A minibinder against a winged helix-turn-helix regulator

The target was a winged helix-turn-helix transcriptional regulator from Sphingomonadales, or possibly one domain of it.

Target sequence: MERKSIKDLAVTLDKAEAVLNEIRAASGFDILGPKPTAPGLRRIETAVEAAERAYKDRRKRAEEFDDALFGEPAWDILLDMFIHQSRSEEVTVKSACIGSGAPNTTALRWLKVLENYGLIQSKPDPNDQRRRLLALTAEGFEAMTRYLEAIAR

The starting binder had 68 residues: HPPIELPIIITYTEKQSDKLEKVIELIIERLQEIGEDFRVNFPAPNKDSGDWKFYLFLVTKDGIERLQ

In silico complex, binder last:
């Protein structure tokens, strides 16, 4: 087995924090790095499990109730993106629209709104200029992690 | 287990903006020296929520092993 444990990754991230501290001290910039402790990494793992459960629960609700009663395309987009990004899976505009559960025009509108709120960002695909890739911003990712961790209990 | 993305957030003033690119380059260079466990992915947008912030993502090559 050559997969890294939470403890092994935490050690590597401790080295990263030391580097950031040196640069912060030398440059005077306010640099906030990741939390490279085993509890911090477990926090993210817990949030991912909660996101997967929340997404599944919304599909189960749709079996009993019409989606028109409760639709939250922006939330479905955020959950879908958080799950995929936690797996280092690319998200395209097309796949995010599918993940929203809403018609394409509605989903595209919500993507713009989320971008305007600074929760998601886009860039051209370096391997295919006709596609755009989406990701949660650092602010969006941290907000999702905080919320999902809080509801995981 | 897939890799995870970990944010680094640089909060800066307008007076510091001229030096931001050099600080970012130094961060990337020094973190790459630690080894192959990190890469910078998807340059953060200049999202301003009342503060001047620049976002980087560190992407681990390996995911976190799940507990049984």
């Amino acid at each position: 087995m050559e997969r890294k444990s939470i403890k092994d990754l935490a050690v590597t991230l401790d080295k990263a924090e030391a580097v950031l501290n040196e640069i912060r001290a030398a440059s005077g910039f306010d640099i906030l790095g990741p939390k490279p402790t085993a509890p911090g990494l477990r926090r993210i793992e817990t949030a991912v499990e909660a996101a997967e459960r929340a997404y599944k629960d919304r599909r189960k609700r749709a079996e009993e109730f019409d989606d028109a009663l409760f639709g939250e395309p922006a939330w479905d987009i955020l959950l879908d993106m958080f799950i995929h990004q936690s797996r280092s899976e690319e998200v395209t505009v097309k796949s995010a629209c599918i993940g929203s559960g809403a018609p394409n025009t509605t989903a595209l509108r919500w993507l713009k709104v989320l971008e305007n709120y600074g929760l998601i960002q886009s860039k051209p695909d370096p391997n295919d200029q006709r596609r755009r890739l989406l990701a949660l911003t650092a602010e969006g990712f941290e907000a999702m992690t905080r919320y999902l961790e809080a509801i995981a209990r | 287990h897939p890799p995870i993305e970990l944010p680094i957030i640089i909060t800066y003033t307008e007076k510091q903006s001229d030096k931001l690119e050099k600080v970012i380059e130094l961060i990337i260079e020094r973190l790459q020296e630690i080894g192959e466990d990190f890469r910078v992915n998807f340059p953060a947008p200049n999202k301003d929520s009342g503060d001047w912030k620049f976002y980087l993502f560190l992407v681990t090559k390996d995911g976190i092993e799940r507990l049984q």

The site included a largely nonpolar helical face of the target, running from L9 to I23, and the adjoining segment from F29 to L32, whose backbone paired with the binder's first strand. A second patch lay around target Q85, K123 and A138. All structures were computed, and every gain or loss in binding was a prediction that no measurement confirmed. Each round mutated the best binder so far, called the baseline.

Round 1 combined P2L, E5H and R30K. P2 had no steady contact, E5 rested on target Q85, and R30 lay against target V19 while forming a salt bridge with target E22. Predicted affinity was about unchanged, and the baseline stayed. The variant had no reliable pose from which to read new contacts.

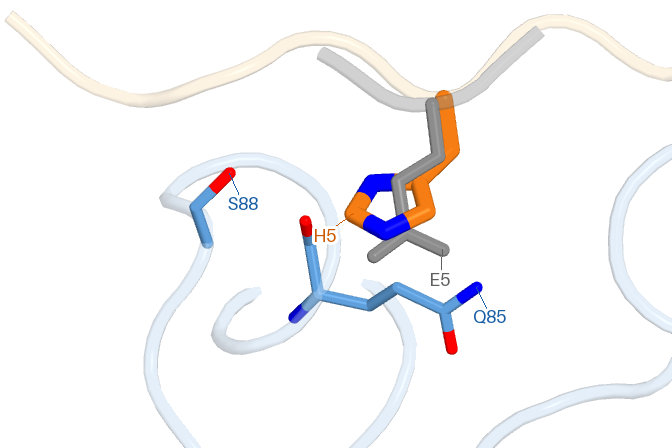
E5H near target Q85 and S88, overlaid on the earlier pose, with the old side chain gray, the new one orange and target residues blue. The close-ups each come from a single predicted structure, whose polar contacts are dashed; only those that persist from model to model count as bonds in the text.

Round 2 made Y12L and F57R. Y12 leaned on target F29, while F57 only grazed target Q85. The modelled interaction got weaker, and the pose was uncertain. Losing an aromatic partner for F29 or putting a charge into a binder strand could each have been responsible.

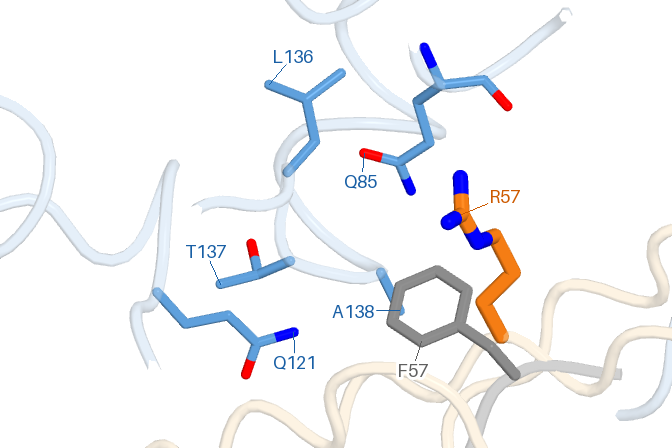
F57R on the earlier pose, near target Q85, Q121 and L136 to A138.

Round 3 tested R30K alone, replacing the arginine that met target V19 and E22. The prediction hardly moved, and the mutation was not kept. Lysine preserves the positive charge, which may explain the tolerance, but the pose was too uncertain to show whether the salt bridge survived.

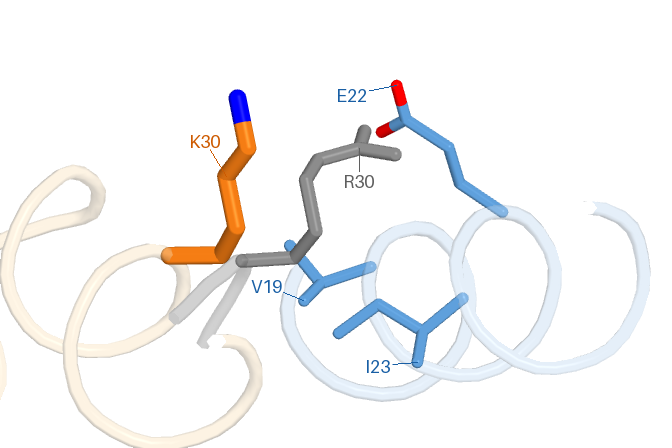
R30K beside target V19, E22 and I23.

Round 4 introduced I10N and F42Q. I10 touched target F29, and F42 covered target Q121 to K123 and A135. Predicted affinity fell. No dependable pose emerged, though exchanging greasy side chains for amides plausibly cost nonpolar contact or binder stability.

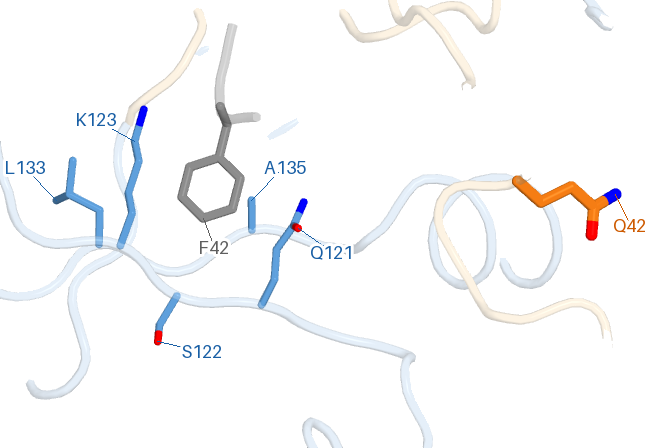
F42Q on the earlier pose, near target Q121 to K123, L133 and A135.

Round 5 brought H1Q, F42N and I64Y. H1 had no lasting partner, F42 occupied the patch around target K123, and I64 sat against target I6, L9 and L41. The variant came out level in the prediction and was set aside. Q1 and N42 made no steady contact, and Y64 merely brushed target S86 to S88. F42 thus seemed dispensable here, casting some suspicion on I10N in the previous round.

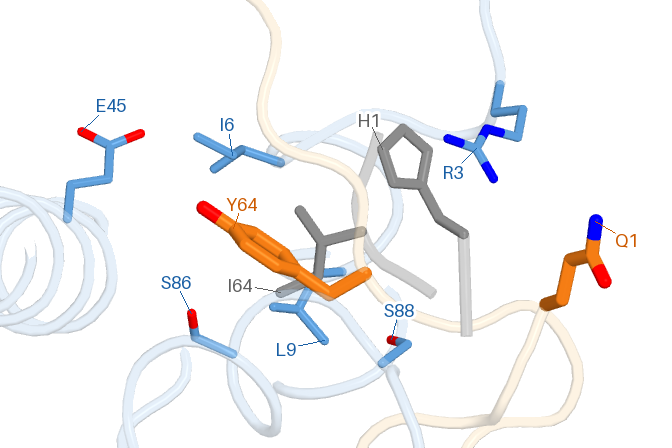
I64Y and H1Q, with the old binder on the new pose, and target I6, L9, S86 and S88.

Round 6 isolated E5H, at the strand position resting on target Q85. The modelled interaction was about as strong as before, so the baseline stood. H5 lay along target Q85 to S88 and hydrogen-bonded to the backbone there, while binder I64 lost target L41. Such polar bonds may only have repaid the cost of displacing water.

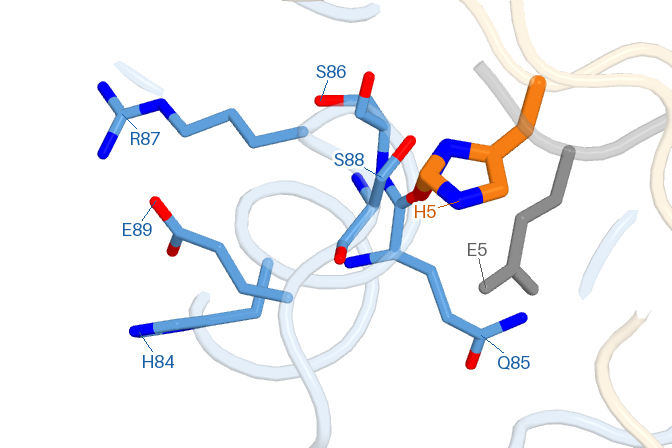
E5H beside target H84 to E89.

Round 7 changed the binder's helix with L20D, R30K and L31R. L20 skimmed target F29, R30 paired with target E22, and L31 pressed on target A16 and V19. This variant was less likely to bind, by the model, and its pose was unresolved. Since R30K alone had been neutral, the charges replacing the leucines were the likelier cause.

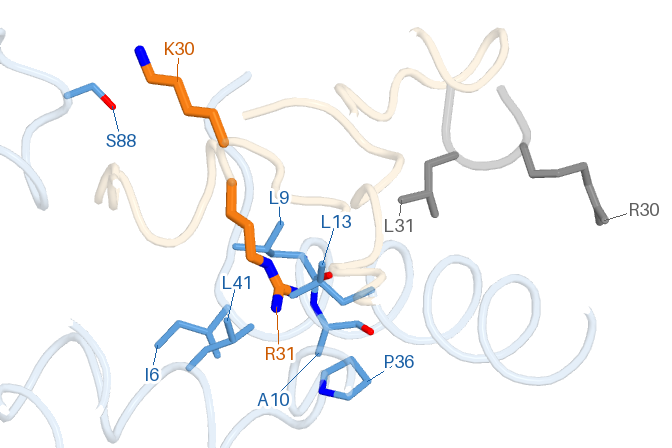
R30K and L31R on the earlier pose, with target I6, L9, L13 and L41 among the residues drawn.

Round 8 paired P7M with Q16F. P7 lightly touched target L32 to P34, and Q16 lay on target F29. The modelled interface deteriorated. Without a trustworthy pose, the contacts offered no explanation.

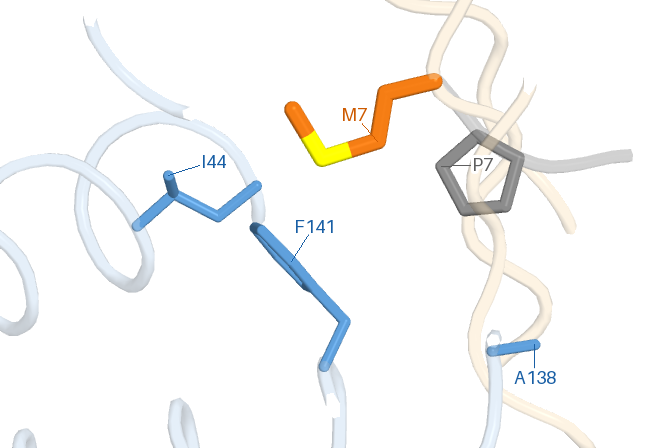
P7M with target I44, A138 and F141.

Round 9 made P45Y, G50P and R66P. P45 grazed target Q121, G50 had no steady contact, and R66 formed a salt bridge with target E52. Predicted affinity rose sharply, and this became the baseline. None of the new residues held a steady contact, but the pose shifted, bringing binder I4 onto target L9 and T12 while other contacts lapsed. The prolines may have restricted the backbone usefully, although the contacts did not explain the gain and no mutation could be credited alone.

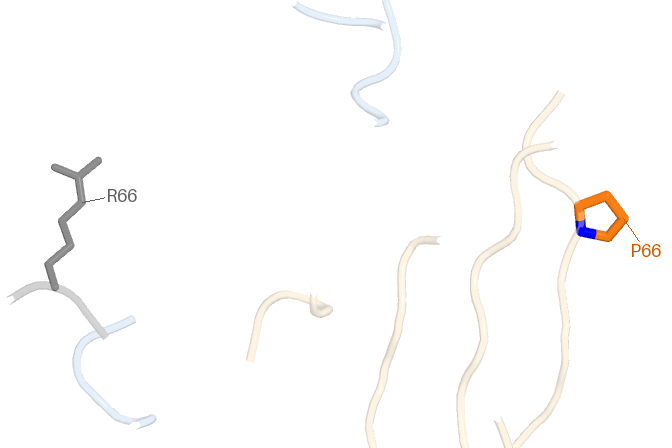
R66P, with the old binder on the new pose and no target residue close enough to draw.

Round 10 tried V23L, at a helix position touching target F29. Predicted binding stayed much the same, and the baseline was retained. In a shifted pose, the longer leucine reached target I31 as well as F29, and binder I9 met target F141, evidently without net benefit.

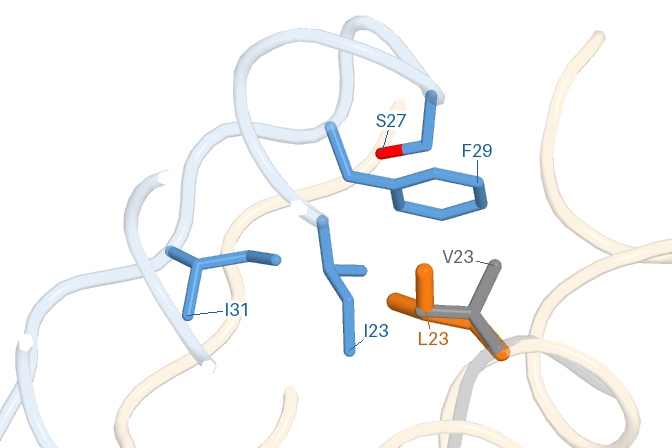
V23L near target I23, S27, F29 and I31, with the old binder on the new pose.

Round 11 repeated V23L, on target F29, and added P43I, where the proline had no steady partner. The modelled interface improved, and both mutations were carried forward. L23 again reached target I31, I43 settled on target F141, and binder N41 gained hydrogen bonds to target S88 and the S86 backbone as the pose moved. Comparison with round 10 pointed to P43I, at least alongside L23. Isoleucine suits a strand better than proline and offers more nonpolar surface to an aromatic ring.

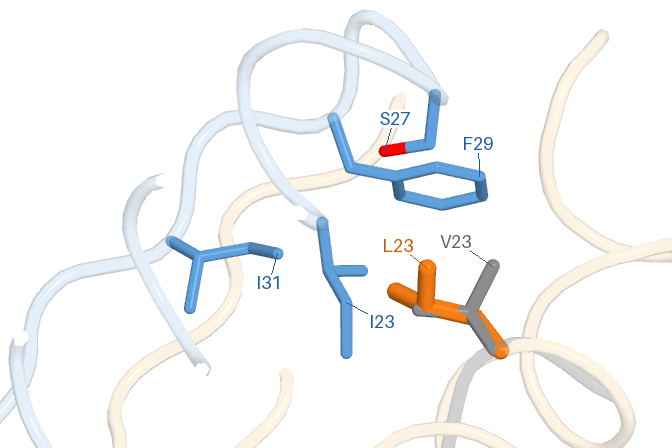
V23L, from the variant with P43I, near target I23, S27, F29 and I31, with the old binder on the new pose.

Round 12 combined I8F, L31Y and D51I. I8 contacted target L20, L31 contacted target A16 and V19, and D51 formed a salt bridge with target K123. The variant came out far behind in the prediction. F8 added target I31 and Y31 hydrogen-bonded to the target A16 backbone, but the salt bridge vanished and binder I27 left target L20. The bulky rings may have displaced the helix, or the lost charge pair may have mattered more.

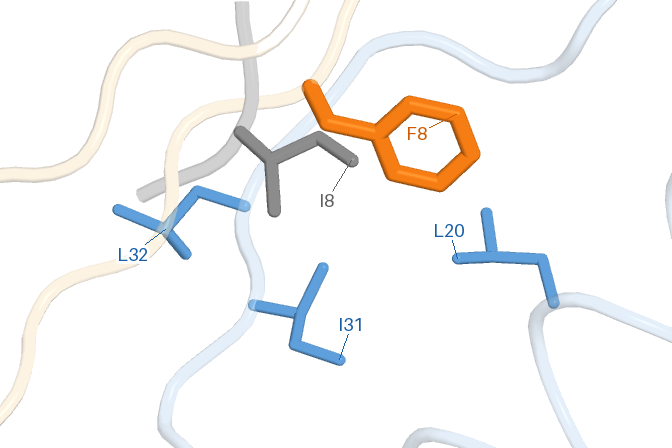
I8F beside target L20, I31 and L32.

Round 13 made P7T and I27T. P7 rested on target P34, and I27 on target L20 and I23. The modelled interaction got much weaker. T7 gained a backbone hydrogen bond with target K35 in a shifted pose, whereas T27 scarcely reached the target helix. A small polar residue probably served that nonpolar surface poorly, though the mutations were not separated.

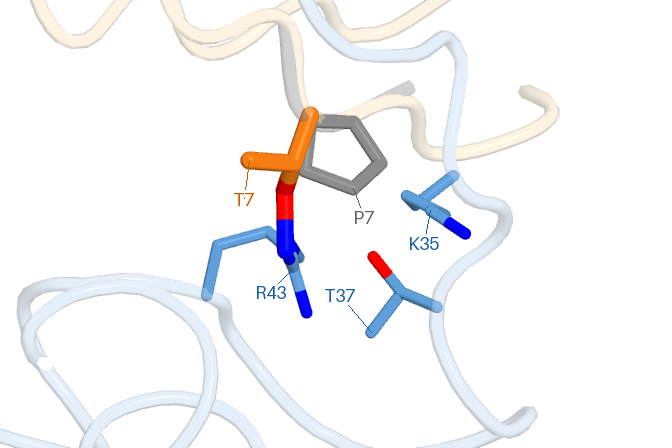
P7T near target K35, T37 and R43, with the old binder on the new pose.

Round 14 tested A44V, at a strand position with no steady target contact. Predicted affinity rose, and the variant became the baseline. V44 made no steady contact either, and binder I9 lost its packing against target L32, so the contacts did not account for the gain. Valine's preference for strands may have steadied the segment bearing binder I43 and Y45.

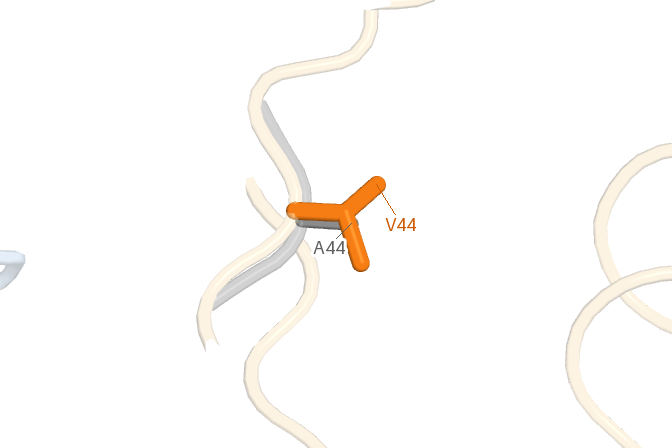
A44V, with no target residue close enough to draw.

Round 15 introduced I9Y and L23I. I9 paired with the backbone of target L32 and touched target F141, while L23 spanned target F29 and I31. The result was much less likely to bind, by the model. Y9 kept the old contacts, but the new isoleucine traded target I31 for target I23, and binder N41 lost its bonds to the target backbone at Q85 and S86. Valine at binder position 23 had been tolerated earlier, so crowding by the tyrosine was a plausible, unproven cause.

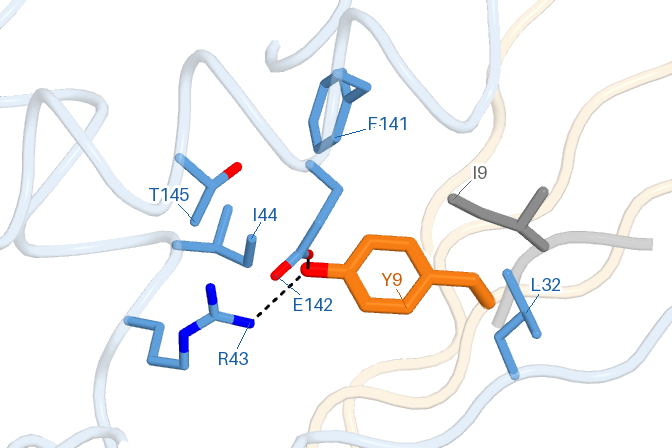
I9Y among target L32, R43, I44, F141, E142 and T145.

Round 16 brought I8L, L23F and E36R. I8 lay on target L20, L23 on target F29 and I31, and E36 on target T12. Predicted affinity fell steeply. L8 and R36 kept their partners, but F23 exchanged target I31 for target I23 and S27, and binder I27 again left target L20. The ring may have been too large, although the other mutations could have contributed.

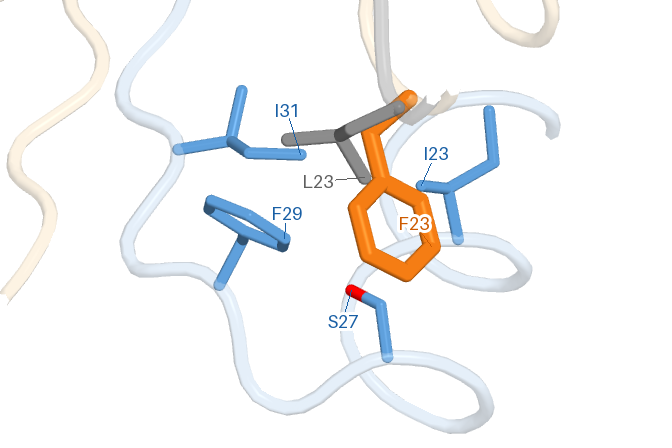
L23F beside target I23, S27, F29 and I31.

Round 17 made only F38M, replacing a ring that sat against target T12. The modelled interface deteriorated greatly. M38 barely reached T12, and binder Y45 lost its hydrogen bonds to target Q85 and the L136 backbone. These distant effects suggested that the rigid ring helped position the whole strand in a way flexible methionine could not.

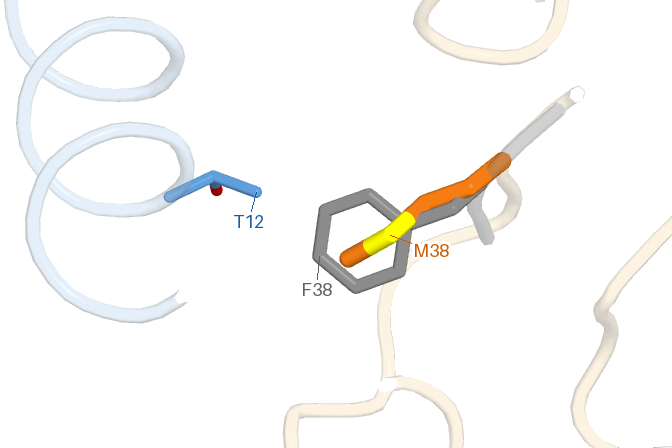
F38M beside target T12.

Round 18 paired P7R with I43T. P7 skimmed target L32 to P34, and I43 lay against target Q85 and F141. The variant finished far behind in the prediction. R7 hydrogen-bonded to target T145 and the K35 backbone and reached target F141, while T43 kept only a faint hold on its partners. Weaker packing at position 43 would fit round 11, but every variant lacking binder P7 had also fared worse, leaving the cause open.

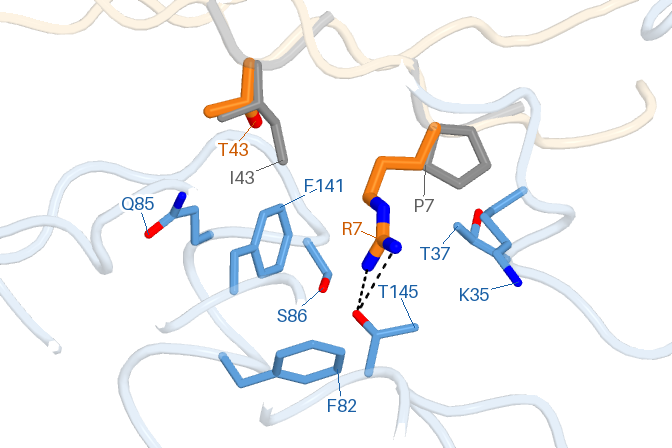
P7R and I43T with target K35, Q85, F141 and T145 among the residues drawn.

The best design was therefore that of round 14, carrying V23L, P43I, A44V, P45Y, G50P and R66P. Its predicted binding was far better than the start's, and its interface was modelled with confidence.

Final sequence: HPPIELPIIITYTEKQSDKLEKLIELIIERLQEIGEDFRVNFIVYNKDSPDWKFYLFLVTKDGIEPLQ

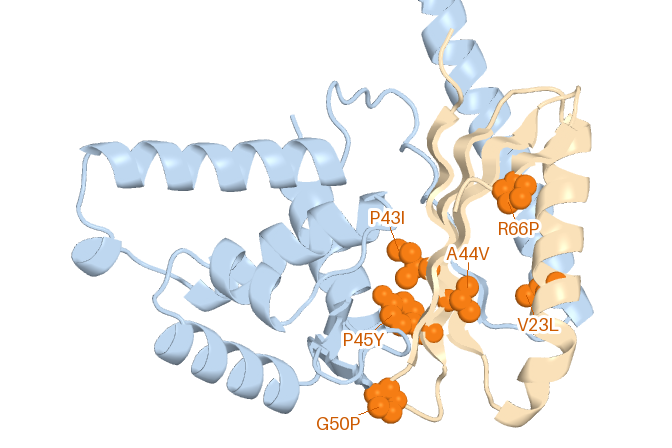
The final complex, with the target pale blue, the binder pale orange and side chains differing from the start as orange spheres.

The predictions favored a binder that paired its strand backbone, at I9 and T11, with target L32 and D30, and covered the target helix with aliphatic side chains at binder positions 8, 27 and 31. Leucine or valine served at binder position 23 beside target F29, and a positive charge at position 30 complemented target E22. The clearest single preferences were phenylalanine at binder position 38 against target T12, isoleucine at 43 against target F141, and valine at 44, away from the target.

On the second patch, the favored design offered hydrogen bonds from N41 and Y45 around target Q85, an acid at D51 for target K123, and aromatic cover from W52 and F54. The predictions argued against polar or charged replacements for nonpolar contacts, larger rings at binder positions 8, 9, 23 and 31, and loss of binder P7, though these warnings came from combined mutations. Extra hydrogen bonds brought no evident predicted benefit where close nonpolar packing was lost.